# Shaping a nanobody for a stress responsive A/B barrel protein

How can a binder grip a surface that offers few large hydrophobic side chains? This site on the stress responsive A/B barrel domain-containing protein posed that problem. Its helical part mixed glycine, alanine and valine with polar side chains, and the neighbouring loop and strand offered small residues and backbone groups.

Target sequence: MITHIVLFRLKDRSPENIERTAEVLRSMEGKIDELLSLEIGVDVLRSGRSYDIALTAKFDSLEALGAYQVHPVHQEIVRYMSEAGEASVSVDYETN

Starting nanobody: QVQLQESGGGLVQPGGSLRLSCAASGFTFSGAVMYWVRQAPGEGREWVSVIDPSGGVTYYADSVKGRFTIARDNVKNTLYLLMDSLKSDDTAVYYCAALAPDEGSLFDRLHWGQGTQVTVSS

Structure prediction before any mutation:
């Protein structure tokens, strides 16, 4: 089991744009067979080190993550986030 | 800084073949999703093929499936597009693209090459 976590900081950090961006990320739900689960969270603490949106996704394997990365639904998200995002950090870890 | 340089385009007859290359530098190539994108005159961009960082997983647009093959060499930092059974509808500028950070950035974004022209005509 692979857990894929990404934290995004947006160029436009208004609450309206953060919510709109979170909905774009959520739009992948149910459209990618290899994407076993998807959680999109909007940060509520708003501290100096806070990012804006967290994505948590789960896959059966690194091969399944690869299938997600090339999937046409995900390609639309990549195009959107290439314009909307300013910073991101990620971690990918394995669990049983 | 991210650099992508396509090569291998040219004029071919219908039914012919071409091999495009994209030399990459300025980022960790083996960690990046790579793309071939084409744009015909007066049309929007078409996302032709995608390959995952390992090279083990690929995607093809329906318009090219079975005729085009995407490949990567993570030792030489080079992306390839093998195009067979070319048709006049394949005439376009072909761009290499990479999902990678800017120099000094932690944000992955799309970076584009300058493109290489492919012309299929009798």
């Amino acid at each position: 089991m692979i857990t894929h976590i990404v934290l995004f900081r947006l160029k436009d950090r208004s609450p309206e744009n953060i919510e709109r961006t979170a909905e774009v990320l959520r739009s992948m739900e149910g459209k990618i067979d290899e994407l076993l689960s998807l959680e999109i969270g909007v940060d509520v603490l708003r501290s100096g080190r806070s990012y804006d949106i967290a994505l948590t996704a789960k896959f059966d394997s690194l091969e399944a993550l690869g299938a997600y990365q090339v999937h046409p639904v995900h390609q639309e998200i990549v195009r959107y986030m290439s314009e909307a995002g300013e910073a991101s950090v990620s971690v990918d870890y394995e669990t049983n | 800084q991210v650099q992508l340089q396509e090569s291998g385009g040219g004029l071919v007859q219908p039914g012919g073949s071409l091999r495009l290359s994209c030399a990459a530098s300025g980022f960790t190539f083996s960690g990046a999703v790579m793309y071939w994108v084409r744009q015909a005159p007066g049309e929007g961009r078409e996302w032709v093929s995608v390959i995952d960082p390992s090279g083990g997983v690929t995607y093809y647009a329906d318009s090219v499936k079975g005729r085009f093959t995407i490949a990567r060499d993570n030792v030489k930092n080079t992306l390839y597009l093998l195009m067979d059974s070319l048709k006049s509808d394949d005439t376009a500028v072909y761009y290499c693209a990479a999902l990678a950070p800017d120099e000094g950035s932690l944000f992955d974004r799309l970076h584009w090459g300058q493109g290489t022209q492919v012309t299929v005509s009798s």

Every verdict on binding here came from a computed assessment of a modelled structure, with nothing measured. Numbering is sequential along each chain and follows no antibody scheme. Residues belong to the nanobody unless identified as the target's.

## 1. F107I+D108P

This pair in CDR3 was predicted to be deleterious. F107 had lain across target S82 and G85 through S88, while D108 only grazed target S88. The mutant could not be placed reliably. Proline may have distorted the loop, but the two substitutions were not separated.

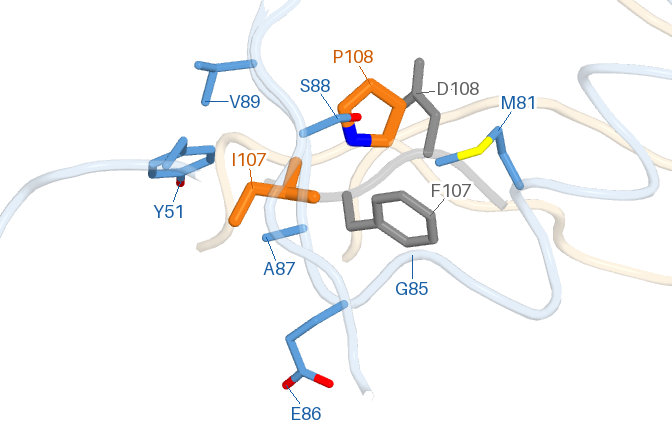
F107I+D108P near target G85 through S88, with old side chains in gray, new ones in orange and target residues in blue. Each close-up shows one of several predicted models, with close polar atoms joined by dashes; the text follows the consensus of the predictions, so the two can differ.

## 2. G31A+D52N+L99N

The prediction for this mutant was also deleterious. G31 had made no lasting contact, D52 had rested against target G66, and L99 had met target V78. No dependable pose emerged, perhaps because a polar amide was a poor partner for that valine.

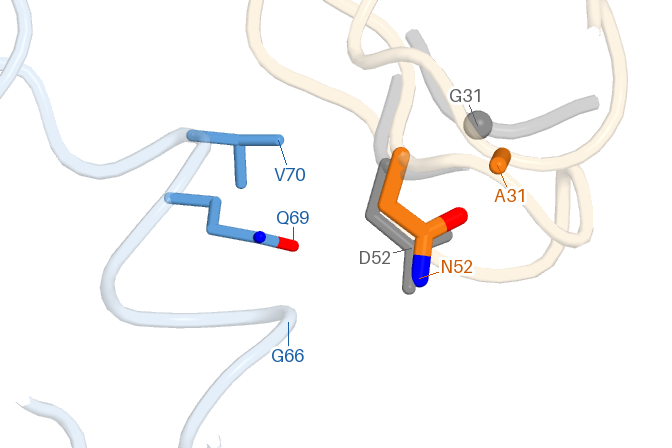
D52N and G31A, shown with target G66, Q69 and V70.

## 3. V57S+D102E+F107I

Together these were predicted to be beneficial, and the mutant became the best design so far. In CDR2, V57 had touched target G66 and A67. Serine sat against target G66 and V70 and hydrogen-bonded to the backbone of target A67, a plausible gain where the side chains offered no polar partner.

I107 kept contact with target G85, E86 and A87, a smaller footprint than phenylalanine's, and position 102 had no steady contact before or after. No single substitution could be credited.

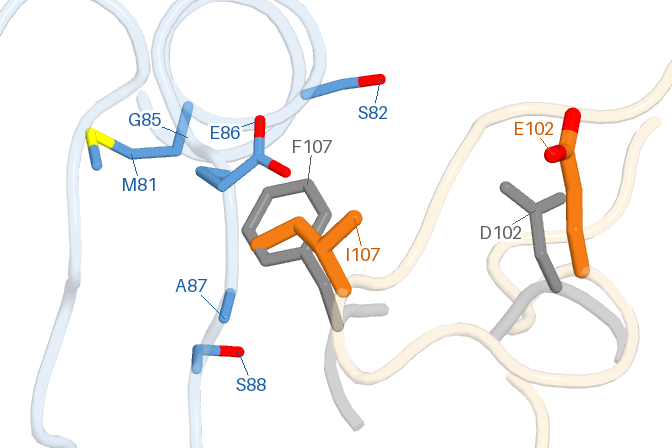
F107I and D102E, shown with target S82 and G85 through S88.

## 4. D52P

Proline at position 52 was predicted to be deleterious. Aspartate had contacted target G66, whereas the mutant's placement was uncertain. Proline removes a backbone NH and restricts the chain, which may have reshaped CDR2.

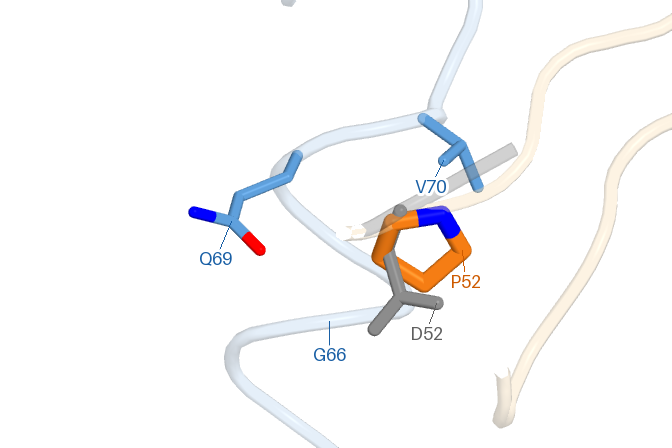
D52P beside target G66, Q69 and V70.

## 5. V50L+S57Y

A strongly deleterious effect was predicted for this pair. V50 had fitted against target V70 and Q75, and S57 had bonded to the target backbone. Both side chains grew, so crowding against the helical surface was plausible, although no trustworthy pose was available to confirm it.

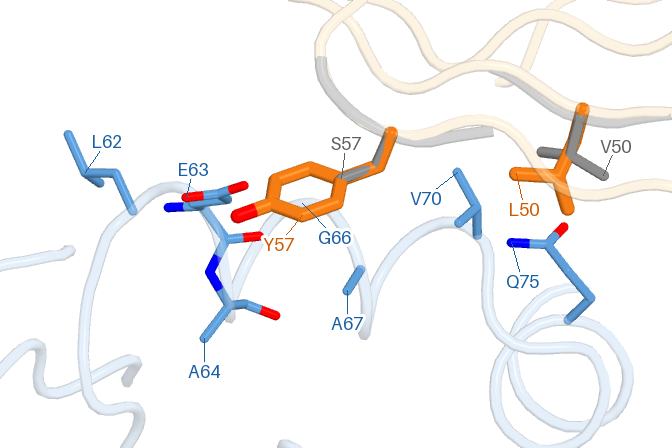
V50L+S57Y laid onto the earlier design's pose, near target G66, A67, V70 and Q75.

## 6. S57Y

On its own, S57Y was still predicted to be strongly deleterious, and the complex was again poorly defined. Tyrosine was probably too long to use serine's niche by target G66 and V70 or to reproduce its bond to target A67. It could therefore account for the previous result, leaving the effect of V50L unknown.

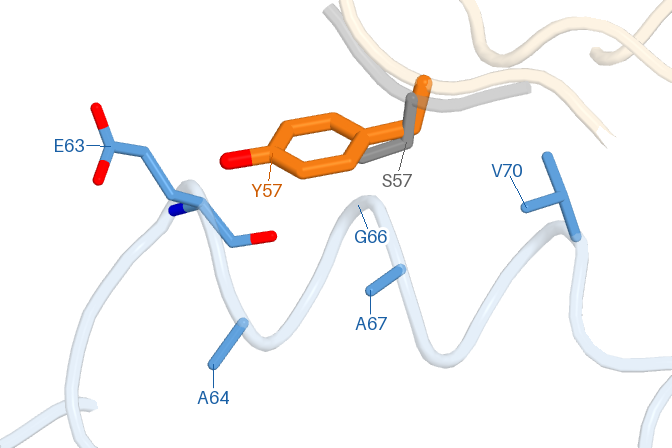
S57Y beside target E63, G66, A67 and V70.

## 7. D52T+I107V

This mutant was predicted to be strongly deleterious. D52 had touched target G66, and I107 had covered target G85 through A87, but the new contacts could not be established. Threonine added a branch near the backbone and valine shortened a hydrophobic side chain, and either could have spoiled the fit.

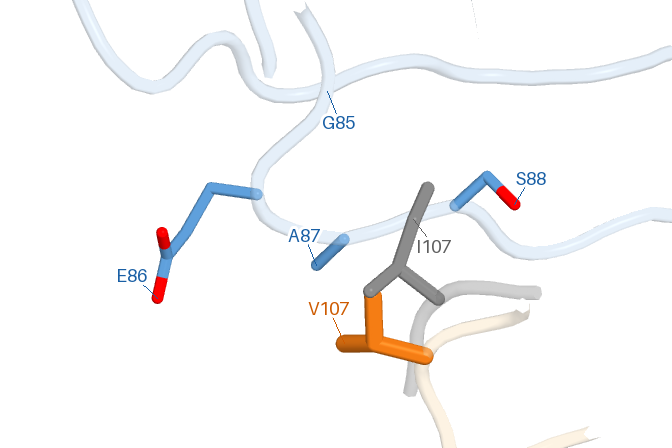
I107V laid onto the earlier design's pose, near target G85 through S88.

## 8. Y35S+I107V

Here too the prediction was strongly deleterious, with no reliable binding arrangement. Y35 had reached target Q75, probably too far away for serine. Because I107V was shared with the previous mutant, reduced coverage of the target strand was also suspect, though it was not tested alone.

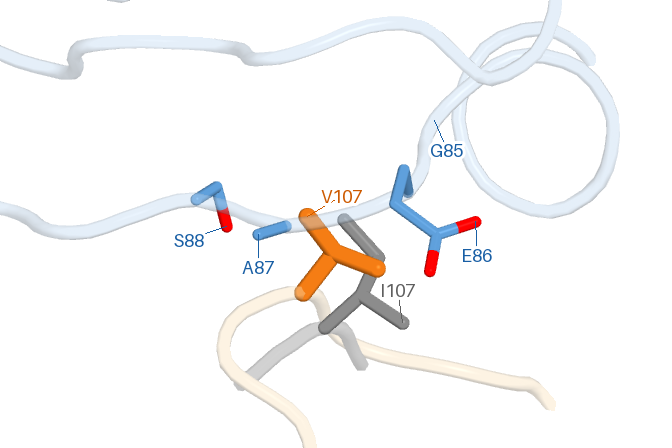
I107V superimposed on the earlier design's pose, alongside target G85, E86, A87 and S88.

## 9. G31A+D52N

This pair was predicted to be beneficial and was carried forward. Position 31 still made no steady contact, while residue 52 shifted from target G66 to target Q69. A neutral amide can both donate and accept hydrogen bonds, which may have suited that glutamine.

Both substitutions had appeared in mutant 2. The contrast pointed to L99N as the liability there, although the two backgrounds differed.

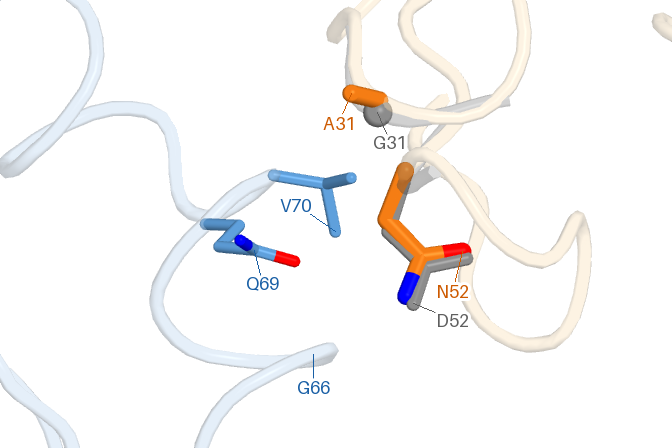
G31A+D52N, shown with target G66, Q69 and V70.

## 10. Y59S+L99D+L106V

These substitutions were predicted to be strongly deleterious. Y59 had covered target V70 and P72, and L99 had met target V78. L106 had touched target A87 while pairing backbone to backbone with target S88. The model could not settle the mutant's position. Shrinking two side chains and putting a charge beside a valine probably eroded hydrophobic contact across the site.

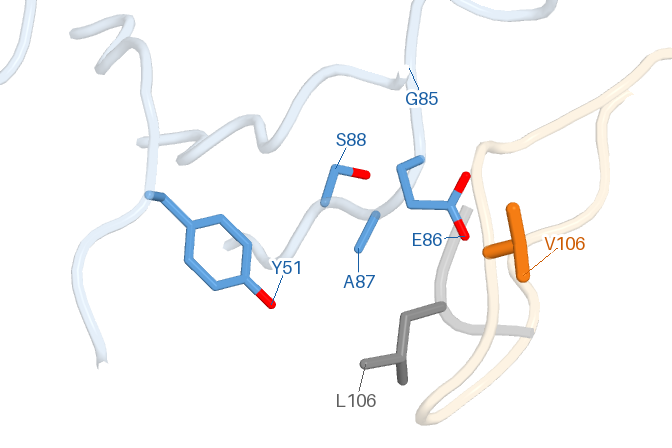
L106V laid onto the earlier design's pose, near target A87 and S88.

## 11. Y35T+V50M+I107L

The predicted effect was again strongly deleterious. In the best design so far, Y35 only brushed target Q75 and V78, V50 met target V70 and Q75, and I107 lay on target G85 through A87. Methionine and leucine preserved hydrophobicity but altered shape. With three changes and no credible pose, the cause remained open.

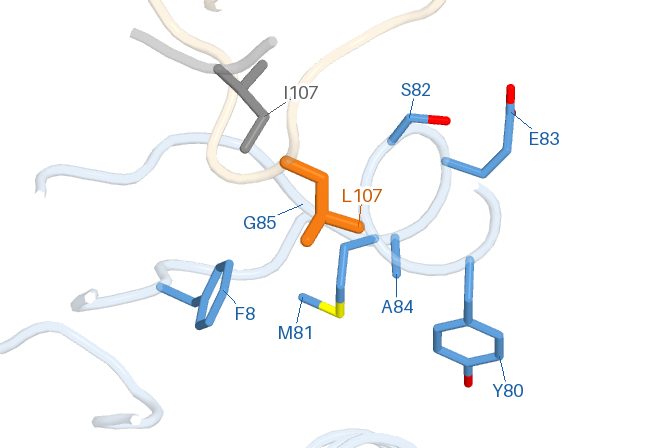
I107L laid onto the earlier design's pose, near target M81, S82 and G85.

## 12. P101L

Leucine at position 101 was predicted to be beneficial and was kept. Neither residue touched the target consistently, so contacts did not explain the gain. Removing proline may have let CDR3 settle more favorably.

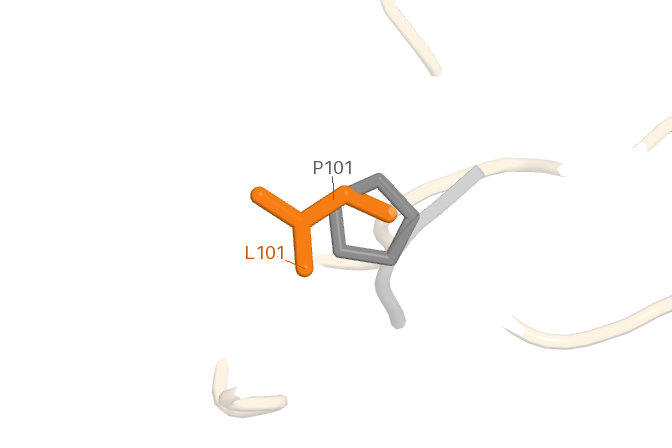
P101L, with no target residue close enough to be drawn.

## 13. I51F+S57I

This combination was predicted to be strongly deleterious. I51 had only skimmed target V70, whereas S57 had hydrogen-bonded to the backbone of target A67. Isoleucine has no hydroxyl to offer, and phenylalanine may have disturbed the base of CDR2, but the pose was too uncertain to check either idea.

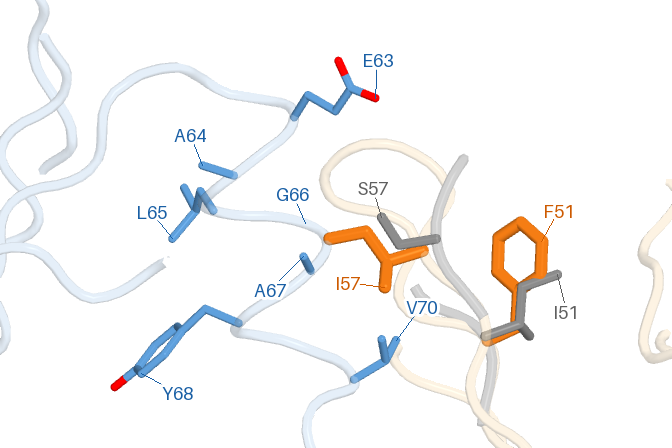
I51F+S57I laid onto the earlier design's pose, near target G66, A67 and V70.

## 14. G56K+S105G

A beneficial effect was predicted, and both substitutions joined the best design so far. Neither position had a steady target contact before or after. Any advantage was presumably indirect, perhaps through loop conformation or overall charge.

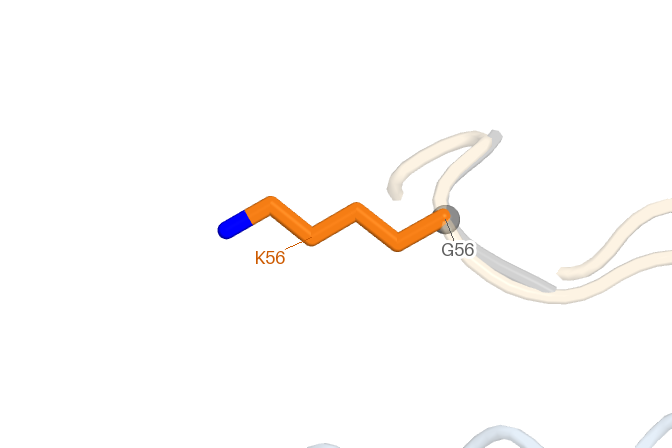
G56K, with no target residue near enough to appear.

## 15. P53L+R109I

This mutant was predicted to be strongly deleterious and had no well-defined pose. P53 had made only glancing contact with target Q69. R109 had hydrogen-bonded to the backbone of target S82 and G85, despite lying near the like charge of target K11. Losing arginine's bonding groups may have outweighed any relief from repulsion, though P53L could also have contributed.

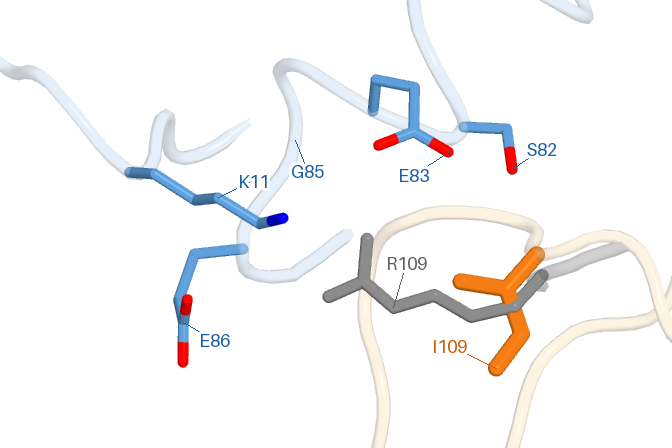
R109I laid onto the earlier design's pose, near target K11, S82 and G85.

## 16. S57H

Histidine was predicted to be neutral, so serine stayed. H57 gave up the bond to target A67 but hydrogen-bonded to both the side chain and backbone of target E63, while touching target G66, A67 and V70. Elsewhere, V50 lost contact with target Q75, and L110 lost its backbone hydrogen bond to target S82. Gains and losses apparently balanced, suggesting that a ring could be tolerated here if it found polar partners.

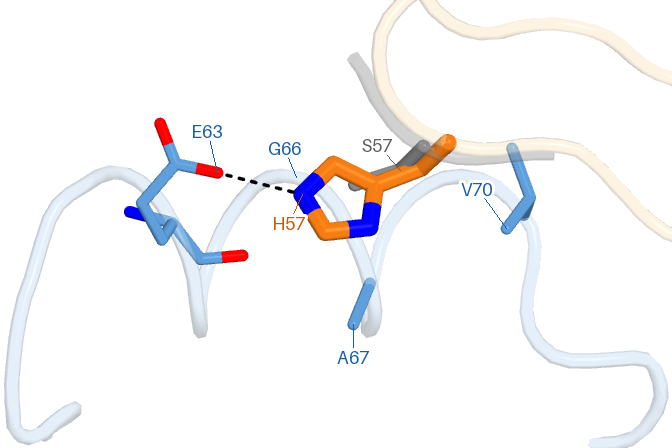
S57H beside target E63, G66, A67 and V70.

## 17. S57T+L99F+I107F

The prediction for this trio was strongly deleterious. T57 touched target G66, A67 and V70 but lacked serine's hydrogen bond. F99 still met target V78, and F107 retained target E86 through S88 while losing target G85. Meanwhile N52 gained contact with target G66 and lost a hydrogen bond to target Q69. The missing CDR2 bonds offered a plausible explanation, but no substitution was isolated.

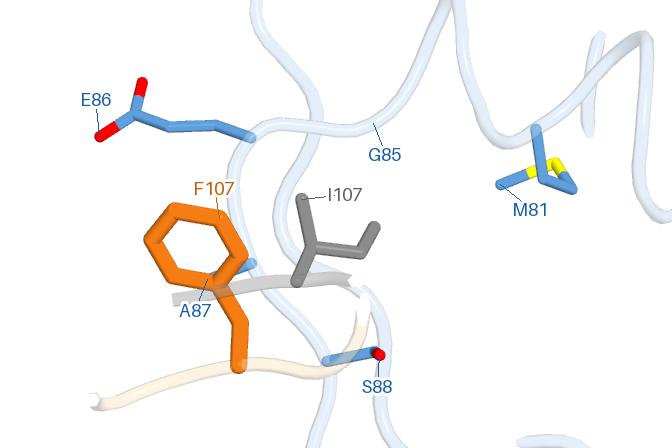
I107F beside target M81 and G85 through S88.

## What this target wants from a binder

Mutant 14 was the best design overall, with a confidently modelled interface and a large predicted improvement over the start. It carried G31A+D52N+G56K+V57S+P101L+D102E+S105G+F107I.

Final sequence: QVQLQESGGGLVQPGGSLRLSCAASGFTFSAAVMYWVRQAPGEGREWVSVINPSGKSTYYADSVKGRFTIARDNVKNTLYLLMDSLKSDDTAVYYCAALALEEGGLIDRLHWGQGTQVTVSS

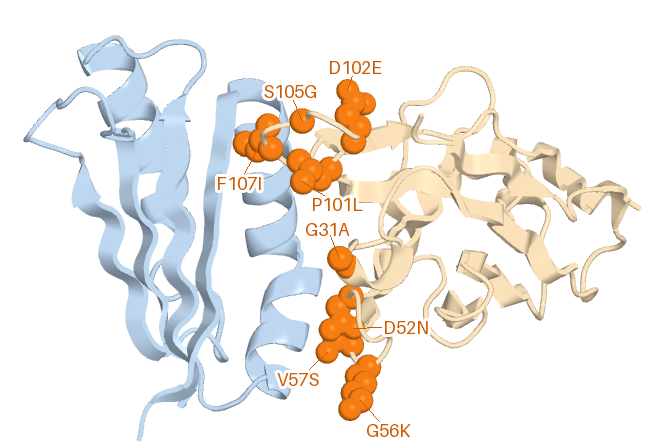
The final complex, with the target in pale blue, the binder in pale orange and side chains that differ from the start as orange spheres.

Against the helical surface, the predictions favored compact hydrogen-bonding residues: N52 for target Q69 and S57 for the backbone of target A67, with histidine a comparable option at 57. Around them, Y35 bonded to target Q75 and W47 lay against target R79. V50, Y59 and L99 supplied hydrophobic cover for target V70, P72 and V78.

Toward the strand, the favored design set hydrophobic I107 over target G85 through S88. It anchored CDR3 through backbone hydrogen bonds from L106 to target S88 and from L110 to target S82, and through bonds from R109 to the target backbone. Loop positions without steady contacts also yielded predicted gains.

The clearest things to avoid were tyrosine at 57 and proline at 52, each predicted to be deleterious alone. The predictions also disfavored smaller residues at 35, larger ones at 50, polar ones at 99, valine at 107 and loss of arginine at 109, but those warnings rested only on combined substitutions.